Designing a nanobody against Cse2/CasB

The starting design is a 113-residue nanobody (VHH) that has no well-defined position on its target when the two are modelled together. That target is the type I-E CRISPR-associated protein Cse2/CasB from Salinibacter, possibly just one domain of it. All structures and effects on binding here are computed, and none has been tested in the laboratory.

Target: MSTESQTEADWDNLTDGLWQMYERLGNGDQAELRRGLPSEPFWRMLGYIGREDVHEDDLSKWQTLIQCIALSGYEGTPFGVALWRMGASEERPEQPGYSKQRLKRLLEADDDQLPTLLRHTAKQMRSADQSANWNAARKLLFYDGDSAEKARLRIAQQYYTYTTHSNQDDSTDE

Starting nanobody: EVQLVESGGGVVQPGGSLRLSCVASRINVRFFPIAWYRQTPGNQRDWLATIDFLGRTDYADSVKGRFTVSRDNAKNTVYLQMNSLRPEDTALYYCRDEFLGYWGQGTLVTVSS

Backbone model:
Amino acid sequence: MSTESQTEADWDNLTDGLWQMYERLGNGDQAELRRGLPSEPFWRMLGYIGREDVHEDDLSKWQTLIQCIALSGYEGTPFGVALWRMGASEERPEQPGYSKQRLKRLLEADDDQLPTLLRHTAKQMRSADQSANWNAARKLLFYDGDSAEKARLRIAQQYYTYTTHSNQDDSTDE
Amino acid sequence: EVQLVESGGGVVQPGGSLRLSCVASRINVRFFPIAWYRQTPGNQRDWLATIDFLGRTDYADSVKGRFTVSRDNAKNTVYLQMNSLRPEDTALYYCRDEFLGYWGQGTLVTVSS
Repeated sequence: MSTESQTEADWDNLTDGLWQMYERLGNGDQAELRRGLPSEPFWRMLGYIGREDVHEDDLSKWQTLIQCIALSGYEGTPFGVALWRMGASEERPEQPGYSKQRLKRLLEADDDQLPTLLRHTAKQMRSADQSANWNAARKLLFYDGDSAEKARLRIAQQYYTYTTHSNQDDSTDE
Repeated sequence: EVQLVESGGGVVQPGGSLRLSCVASRINVRFFPIAWYRQTPGNQRDWLATIDFLGRTDYADSVKGRFTVSRDNAKNTVYLQMNSLRPEDTALYYCRDEFLGYWGQGTLVTVSS
């Protein structure tokens, strides 16, 4: 009997899985992960992701992704929607919480800048008590070419479509 | 508190088959690596197989080709399908959450002619 049909969809659930593992850790381990430390719980999580899929050249990307999830938390809210609605000013509800200028910088970031911008975004989300679906950030960190561009466009679509459809209920798109 | 409950053990003749089940509560097997171990009297528990949260599997050489680990996420259950059983497979079988380290209570498998 083979495994339950593993597909590309399982990789799309990776960030949810990382969050599930994080939630079960003790407070000290959680604090280390929020600091981005390559401590024992970090290596334990990587060990169970898959030895063949964790390359040494990508360790900083894994550190960034796990730190972001630890800081902000995970939920099903699409990443671009979370950016728009995080901690938006109650005094100006038609304006996004994460500015359009910051979104542009994030989506235009090269490989050297992207980790820093994502960590700053996660800290902003934490301050605003906003979680998100971090799978989009995983794709930004790990994909190149057309796949990375699709991830950027998807985030932009989520962000700007929410602005365009102010009465849309984000909980319905499962 | 995580609970893992094994079942499906019993007595079987050499060459026979059994399917063991590991039902989890308070964790979702979809997101945690679950492994099977076995123990004979006087020995340490031997690792047999693991299914990771991406659904990939790994096996000890002693059981490769005869045992298959799988899962059903809807039932929150991990299975060990054991084929071509031999008397030396007689043992207490445990499942374990490899990330958090929780063990089940074990289920006994006896292979005898």

Residues are numbered sequentially along each chain, with no antibody numbering scheme. Each round changes the template, meaning the best design so far, and is compared with it. Changed residues always belong to the binder.

1. Q: N28D replaces Asn28 in CDR1, which has no settled target contacts to lose. Is the variant predicted to bind better or worse than the template?

A: Better, and it becomes the template. Asp28 adds a negative charge but makes no lasting contact with the target, so contacts do not explain the gain.

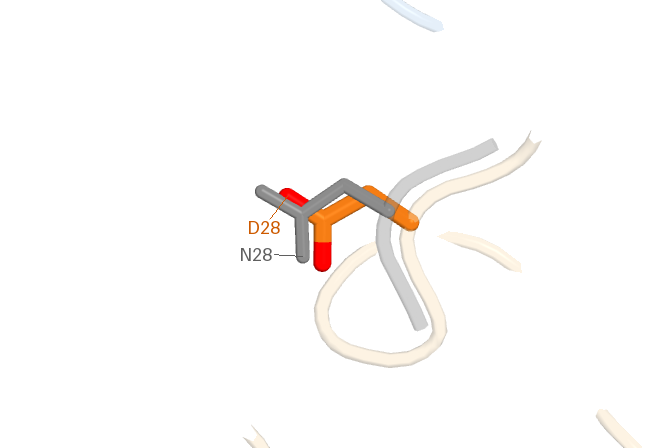
N28D, with no target residue near enough to draw; close-ups show old side chains in gray, new ones in orange and target residues in blue. Only one of the repeated predictions is pictured each time, with dashes for its possible hydrogen bonds; the text follows the consensus of the predictions, so the two can differ.

2. Q: G55S alters a CDR2 glycine with no stable contact. E98M replaces CDR3's Glu98, which rests on target Tyr48 and hydrogen-bonds to it through the backbone. Is tighter binding predicted?

A: Yes, and both changes carry forward. Met98 keeps the same contacts, while Ser55 gains none. An uncharged side chain may sit more easily against the tyrosine ring, but neither change is tested alone.

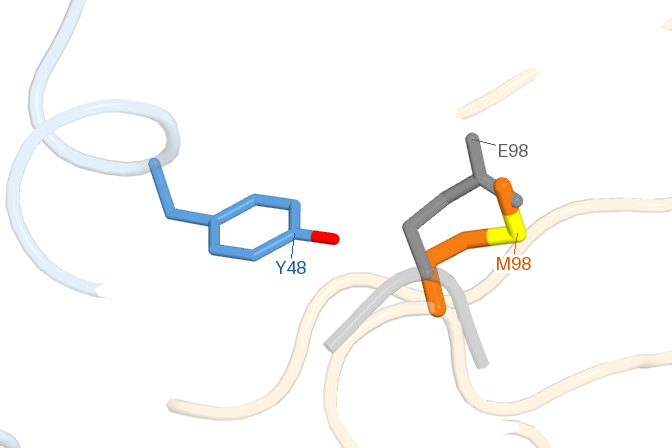
E98M beside target Tyr48.

3. Q: Suppose D52K reverses the charge of CDR2's Asp52, which has no consistent target contact. Would that be a predicted upgrade?

A: Yes, an upgrade, and Lys52 joins the template. It lies against target Tyr48 and forms a salt bridge with target Glu52, probably replacing repulsion with attraction. Binder Arg30 and Phe53 gain backbone hydrogen bonds to Tyr48, and binder Leu54 reaches target Thr7, although binder Arg56 loses its bond to the target's Ile49 backbone.

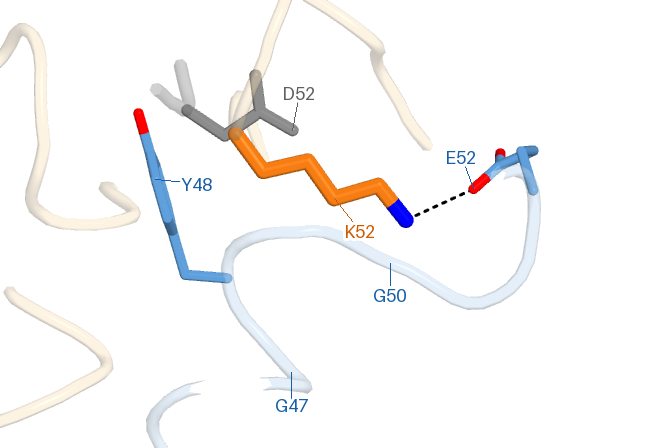
D52K with target Gly47, Tyr48, Gly50 and Glu52.

4. Q: D28E, F31M, F32W and P33R all fall in CDR1. On the target, Asp28 grazes Gln20; Phe31 covers Asn13, Gly17 and Gln20; Phe32 meets Gln20, Met21 and Arg24; and Pro33 touches Tyr48. Are these changes expected to help or hurt?

A: Hurt, badly. Glu28 rests on Gln20, Met31 on Leu14, Gly17 and Met21, and Trp32 on Met21, Arg24 and Tyr48. Arg33 touches Tyr48 and bonds to the Gly47 backbone. Binder Arg30 gains a salt bridge to target Asp10, but it and binder Phe53 lose their hydrogen bonds to Tyr48. The reshaped loop may fit less well, though no single change can be blamed.

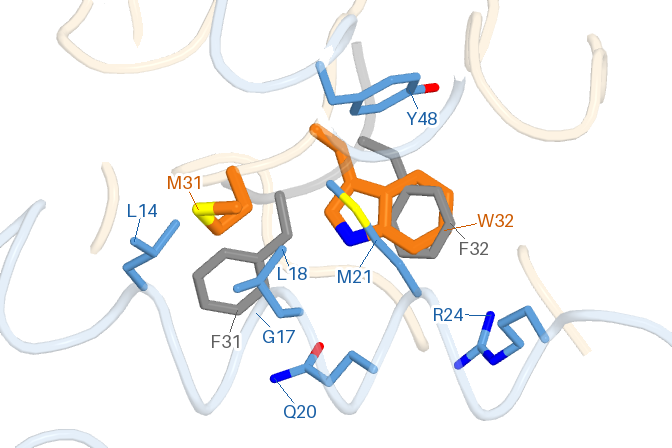
F31M and F32W among target Leu14, Gly17, Gln20, Met21, Arg24 and Tyr48.

5. Q: R30W and F32V alter CDR1, where Arg30's backbone bonds to target Tyr48 and Phe32 lies on Gln20, Met21 and Arg24. F53W and R56K alter CDR2, where Phe53 contacts target Asp10, Trp11, Leu14, Tyr48 and Ile49, and Arg56 meets target Glu52 and Asp53. Is the variant predicted to bind worse?

A: Yes, far worse, and it no longer has a reliable placement on the target. Shrinking one well-packed ring while enlarging another could spoil the fit, but the effects cannot be separated.

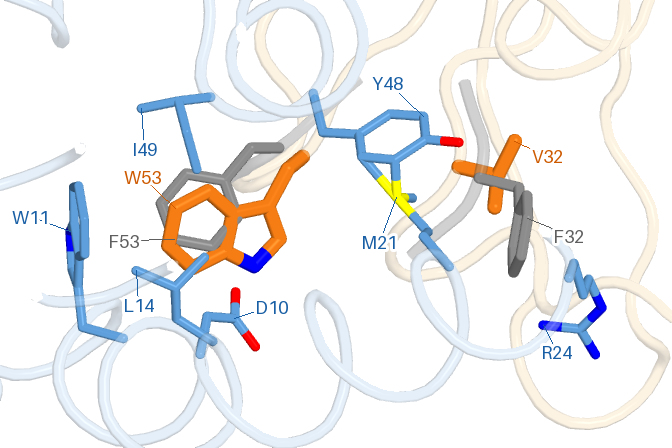
F53W and F32V with target Asp10, Trp11, Leu14, Met21, Arg24, Tyr48 and Ile49.

6. Q: F99V shrinks CDR3's Phe99, which nestles among target Met21, Leu25, Arg44 and Met45 and makes a backbone hydrogen bond to Arg44. Is modelled binding better or worse?

A: Worse. Val99 touches only Tyr48, and neighboring contacts rearrange, with binder Arg30 and Lys52 both letting go of that tyrosine. Valine is probably too short to fill the largely hydrophobic patch that the ring occupies.

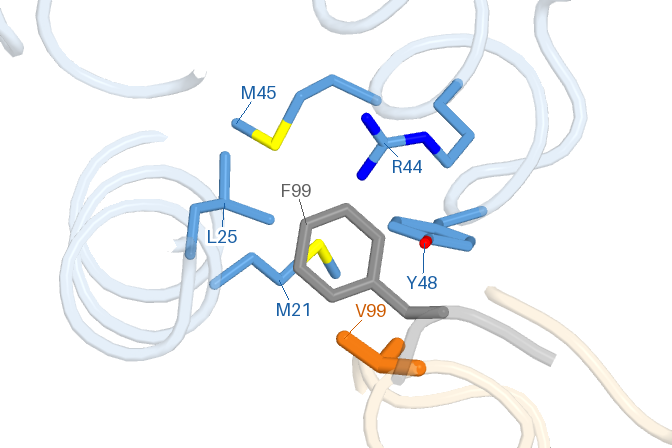
F99V with target Met21, Leu25, Arg44, Met45 and Tyr48.

7. Q: I34M replaces CDR1's Ile34, which makes no persistent target contact. Is the variant expected to bind more tightly?

A: No, predicted binding is essentially unchanged, and the template stays. Met34 also stays clear of the target, which may be why one hydrophobic side chain serves as well as the other.

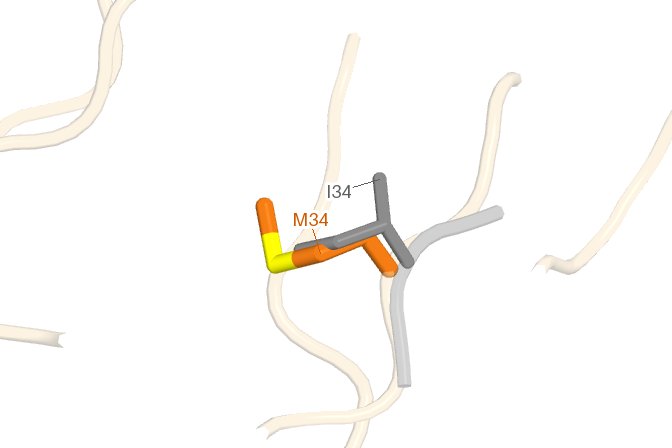
I34M, with no target residue close enough to draw.

8. Q: Suppose F31L puts leucine in place of the CDR1 ring lying on target Asn13, Gly17 and Gln20. Would that be a predicted upgrade?

A: No, a large downgrade. Leu31 keeps Asn13 and Gly17 and trades Gln20 for Tyr48, to which its backbone bonds. Binder Arg30 and Lys52 lose Tyr48, and binder Phe32 loses target Arg24. Glycine leaves a flat spot on the target helix, which a broad ring probably covers better than a branched side chain.

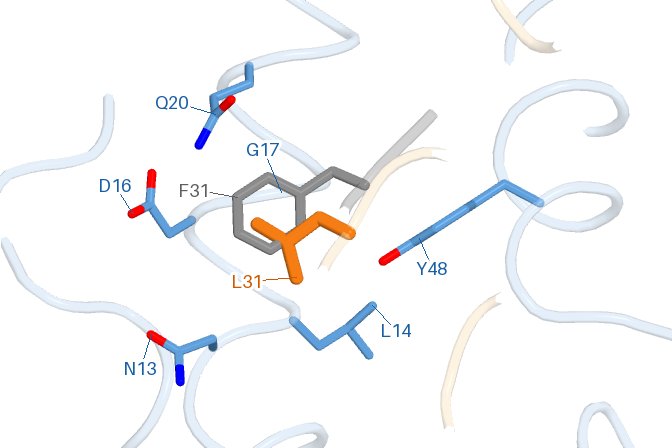
F31L with target Asn13, Leu14, Asp16, Gly17, Gln20 and Tyr48.

9. Q: F53D replaces the CDR2 ring set among target Asp10, Trp11, Leu14, Tyr48 and Ile49. L100H replaces a CDR3 leucine resting on target Arg24. Should the pair help or hurt predicted binding?

A: Hurt, severely, leaving no dependable bound arrangement. Aspartate would put a negative charge in a mostly hydrophobic site beside Asp10, which is a plausible cause, although His100 may contribute.

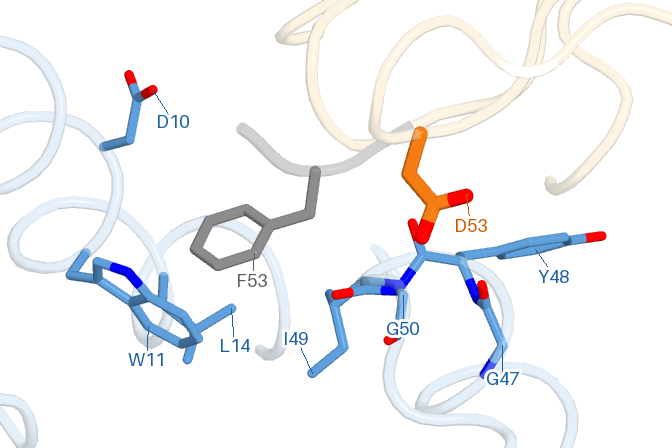
F53D with target Asp10, Trp11, Leu14, Tyr48 and Ile49.

10. Q: F32Y adds a hydroxyl to the CDR1 ring that sits against target Gln20, Met21 and Arg24. Is the variant expected to bind worse?

A: Yes, much worse. Tyr32 hydrogen-bonds to the Gln20 backbone and keeps Met21, but no longer lies on Arg24. Binder Arg30 also loses its bond to target Tyr48. The site may have too little room for the longer side chain.

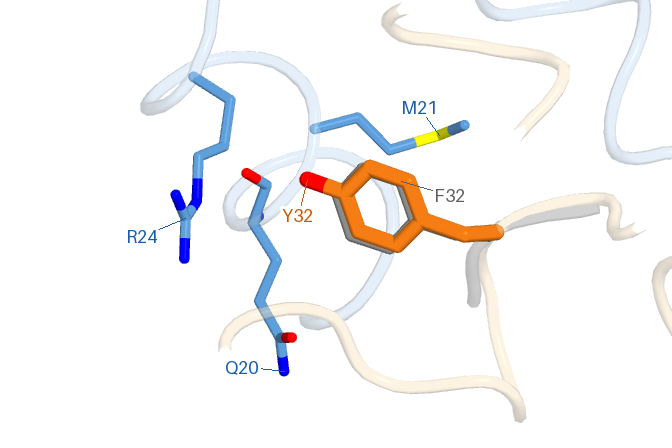
F32Y with target Gln20, Met21 and Arg24.

11. Q: F32W, this time alone, enlarges that same ring against target Gln20, Met21 and Arg24. Is predicted binding better or worse?

A: Far worse. Trp32 keeps the same partners, yet binder Arg30 loses its bond to target Tyr48, and binder Lys52 its salt bridge to target Glu52. As with tyrosine, extra bulk seems to disturb how the loops sit.

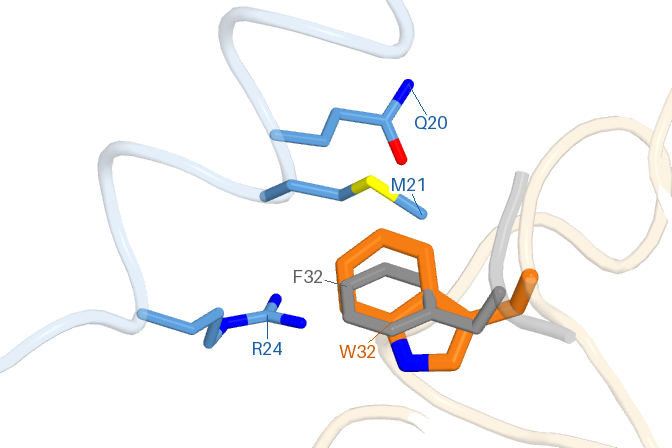
F32W with target Gln20, Met21 and Arg24.

12. Q: F53I replaces CDR2's Phe53, which contacts target Asp10, Trp11, Leu14, Tyr48 and Ile49 and bonds backbone to backbone with Tyr48. Is tighter binding predicted?

A: No, it is about the same, and Phe53 stays. Ile53 touches Leu14, Gly17 and Ile49, while binder Ser55 gains a hydrogen bond to target Asp10. Hydrophobic packing may matter more here than the ring itself. The Arg30 bond and Lys52 salt bridge disappear again, so their loss alone cannot explain round 11.

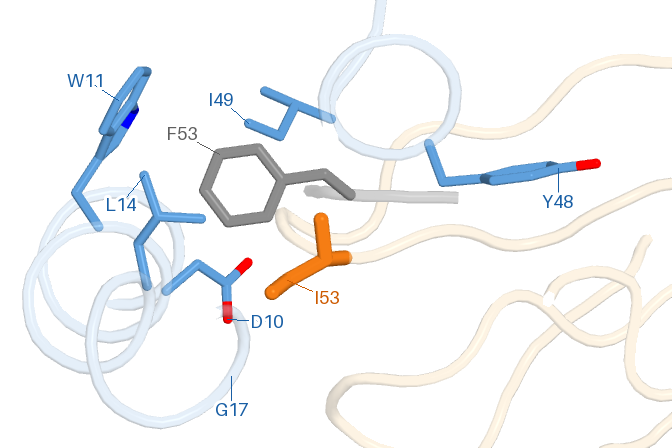
F53I with target Asp10, Trp11, Leu14, Gly17, Tyr48 and Ile49.

13. Q: Suppose P33D replaces the CDR1 proline touching target Tyr48, and R56T replaces the CDR2 arginine that leans on target Glu52 and forms a salt bridge with target Asp53. Is that a predicted upgrade?

A: No, a steep downgrade, and the binder shifts on the target. Asp33 still touches Tyr48 and adds a backbone bond to it, but Thr56 only brushes target Glu4. Losing the positive charge, the proline's rigidity or both could be responsible.

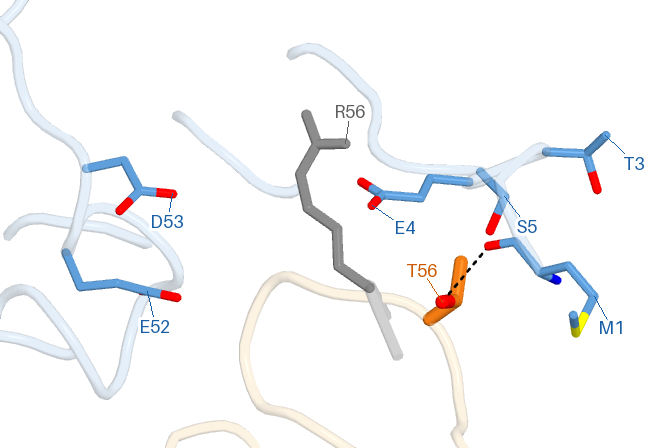
R56T with target Glu4, Glu52 and Asp53.

14. Q: F31W enlarges the CDR1 ring on target Asn13, Gly17 and Gln20, and R56K replaces the CDR2 arginine at target Glu52 and Asp53. I34M in CDR1 and M98D in CDR3 replace residues with no regular contact in the current template. Are these changes expected to help or hurt?

A: Help, and all enter the template. Trp31 spreads across target Asp10, Asn13, Leu14, Gly17 and Tyr48. Lys56 forms salt bridges with target Glu52 and Asp53 and bonds to the Ile49 backbone. Met34 remains out of contact, and Asp98 just grazes target Arg44. Broader ring coverage and better charge pairing are plausible reasons, but only I34M has been tried alone, with little effect.

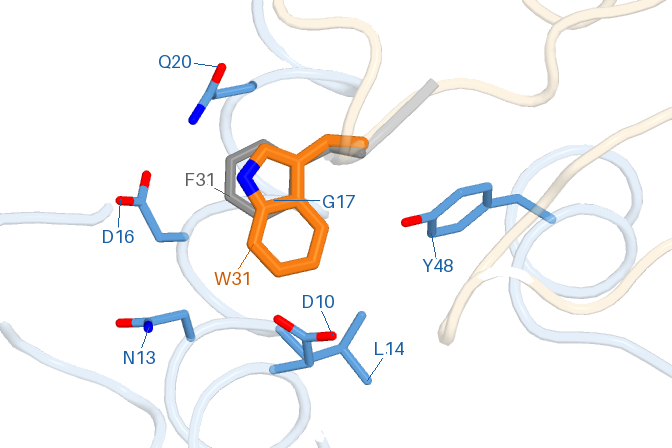
F31W with target Asp10, Asn13, Leu14, Gly17, Gln20 and Tyr48.

15. Q: D28S replaces the CDR1 aspartate that skims target Gln20, and K52R replaces the CDR2 lysine resting on target Tyr48. Is the variant predicted to bind worse?

A: Yes, far worse. Ser28 has no lasting contact, and binder Leu54 loses target Thr7. Yet Arg52 keeps Tyr48, bonds to the target's Ile49 backbone and forms a salt bridge with target Glu52. These contacts do not explain the drop, and either change could cause it.

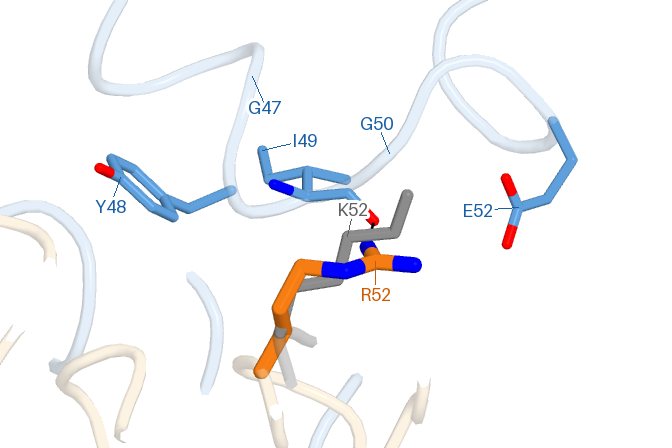
K52R with target Gly47, Tyr48, Ile49, Gly50 and Glu52.

The best design is the template from round 14, carrying N28D, F31W, I34M, D52K, G55S, R56K and E98D relative to the start. It is predicted to bind far better than the starting nanobody, with a confidently modelled interface.

Final nanobody: EVQLVESGGGVVQPGGSLRLSCVASRIDVRWFPMAWYRQTPGNQRDWLATIKFLSKTDYADSVKGRFTVSRDNAKNTVYLQMNSLRPEDTALYYCRDDFLGYWGQGTLVTVSS

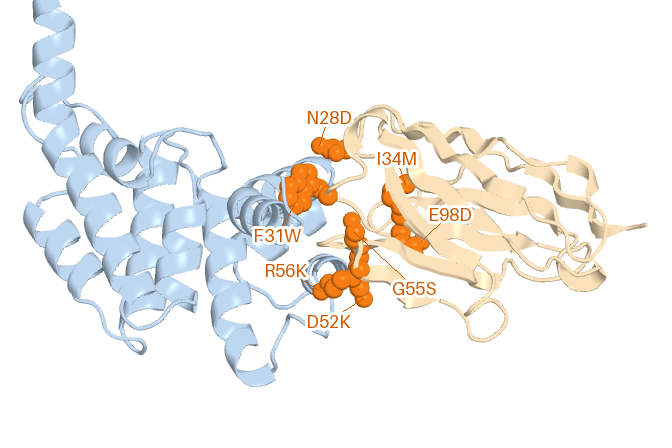
The final complex, with the target in pale blue, the binder in pale orange and side chains that differ from the start as orange spheres.

On this target, the predictions favor hydrophobic side chains laid across the helical surface around Leu14, Gly17, Met21 and Tyr48. Binder position 31 suits a broad aromatic ring over target Gly17. Position 32 suits phenylalanine against target Met21 and Arg24, and position 99 a large hydrophobic residue reaching target Met21, Leu25, Arg44 and Met45. Position 53 accepts phenylalanine or isoleucine beside target Leu14 and Ile49. Binder Arg30, Pro33, Lys52 and Phe53 gather around target Tyr48, while lysines at binder positions 52 and 56 complement the acidic loop holding target Glu52 and Asp53. Asp28 is also favored, for reasons its contacts leave unclear.

The predictions argue against shrinking binder positions 31 or 99 and against enlarging position 32. Combined changes also suggest, less firmly, avoiding an acid at position 53, replacement of Pro33 or loss of the positive charge at position 56.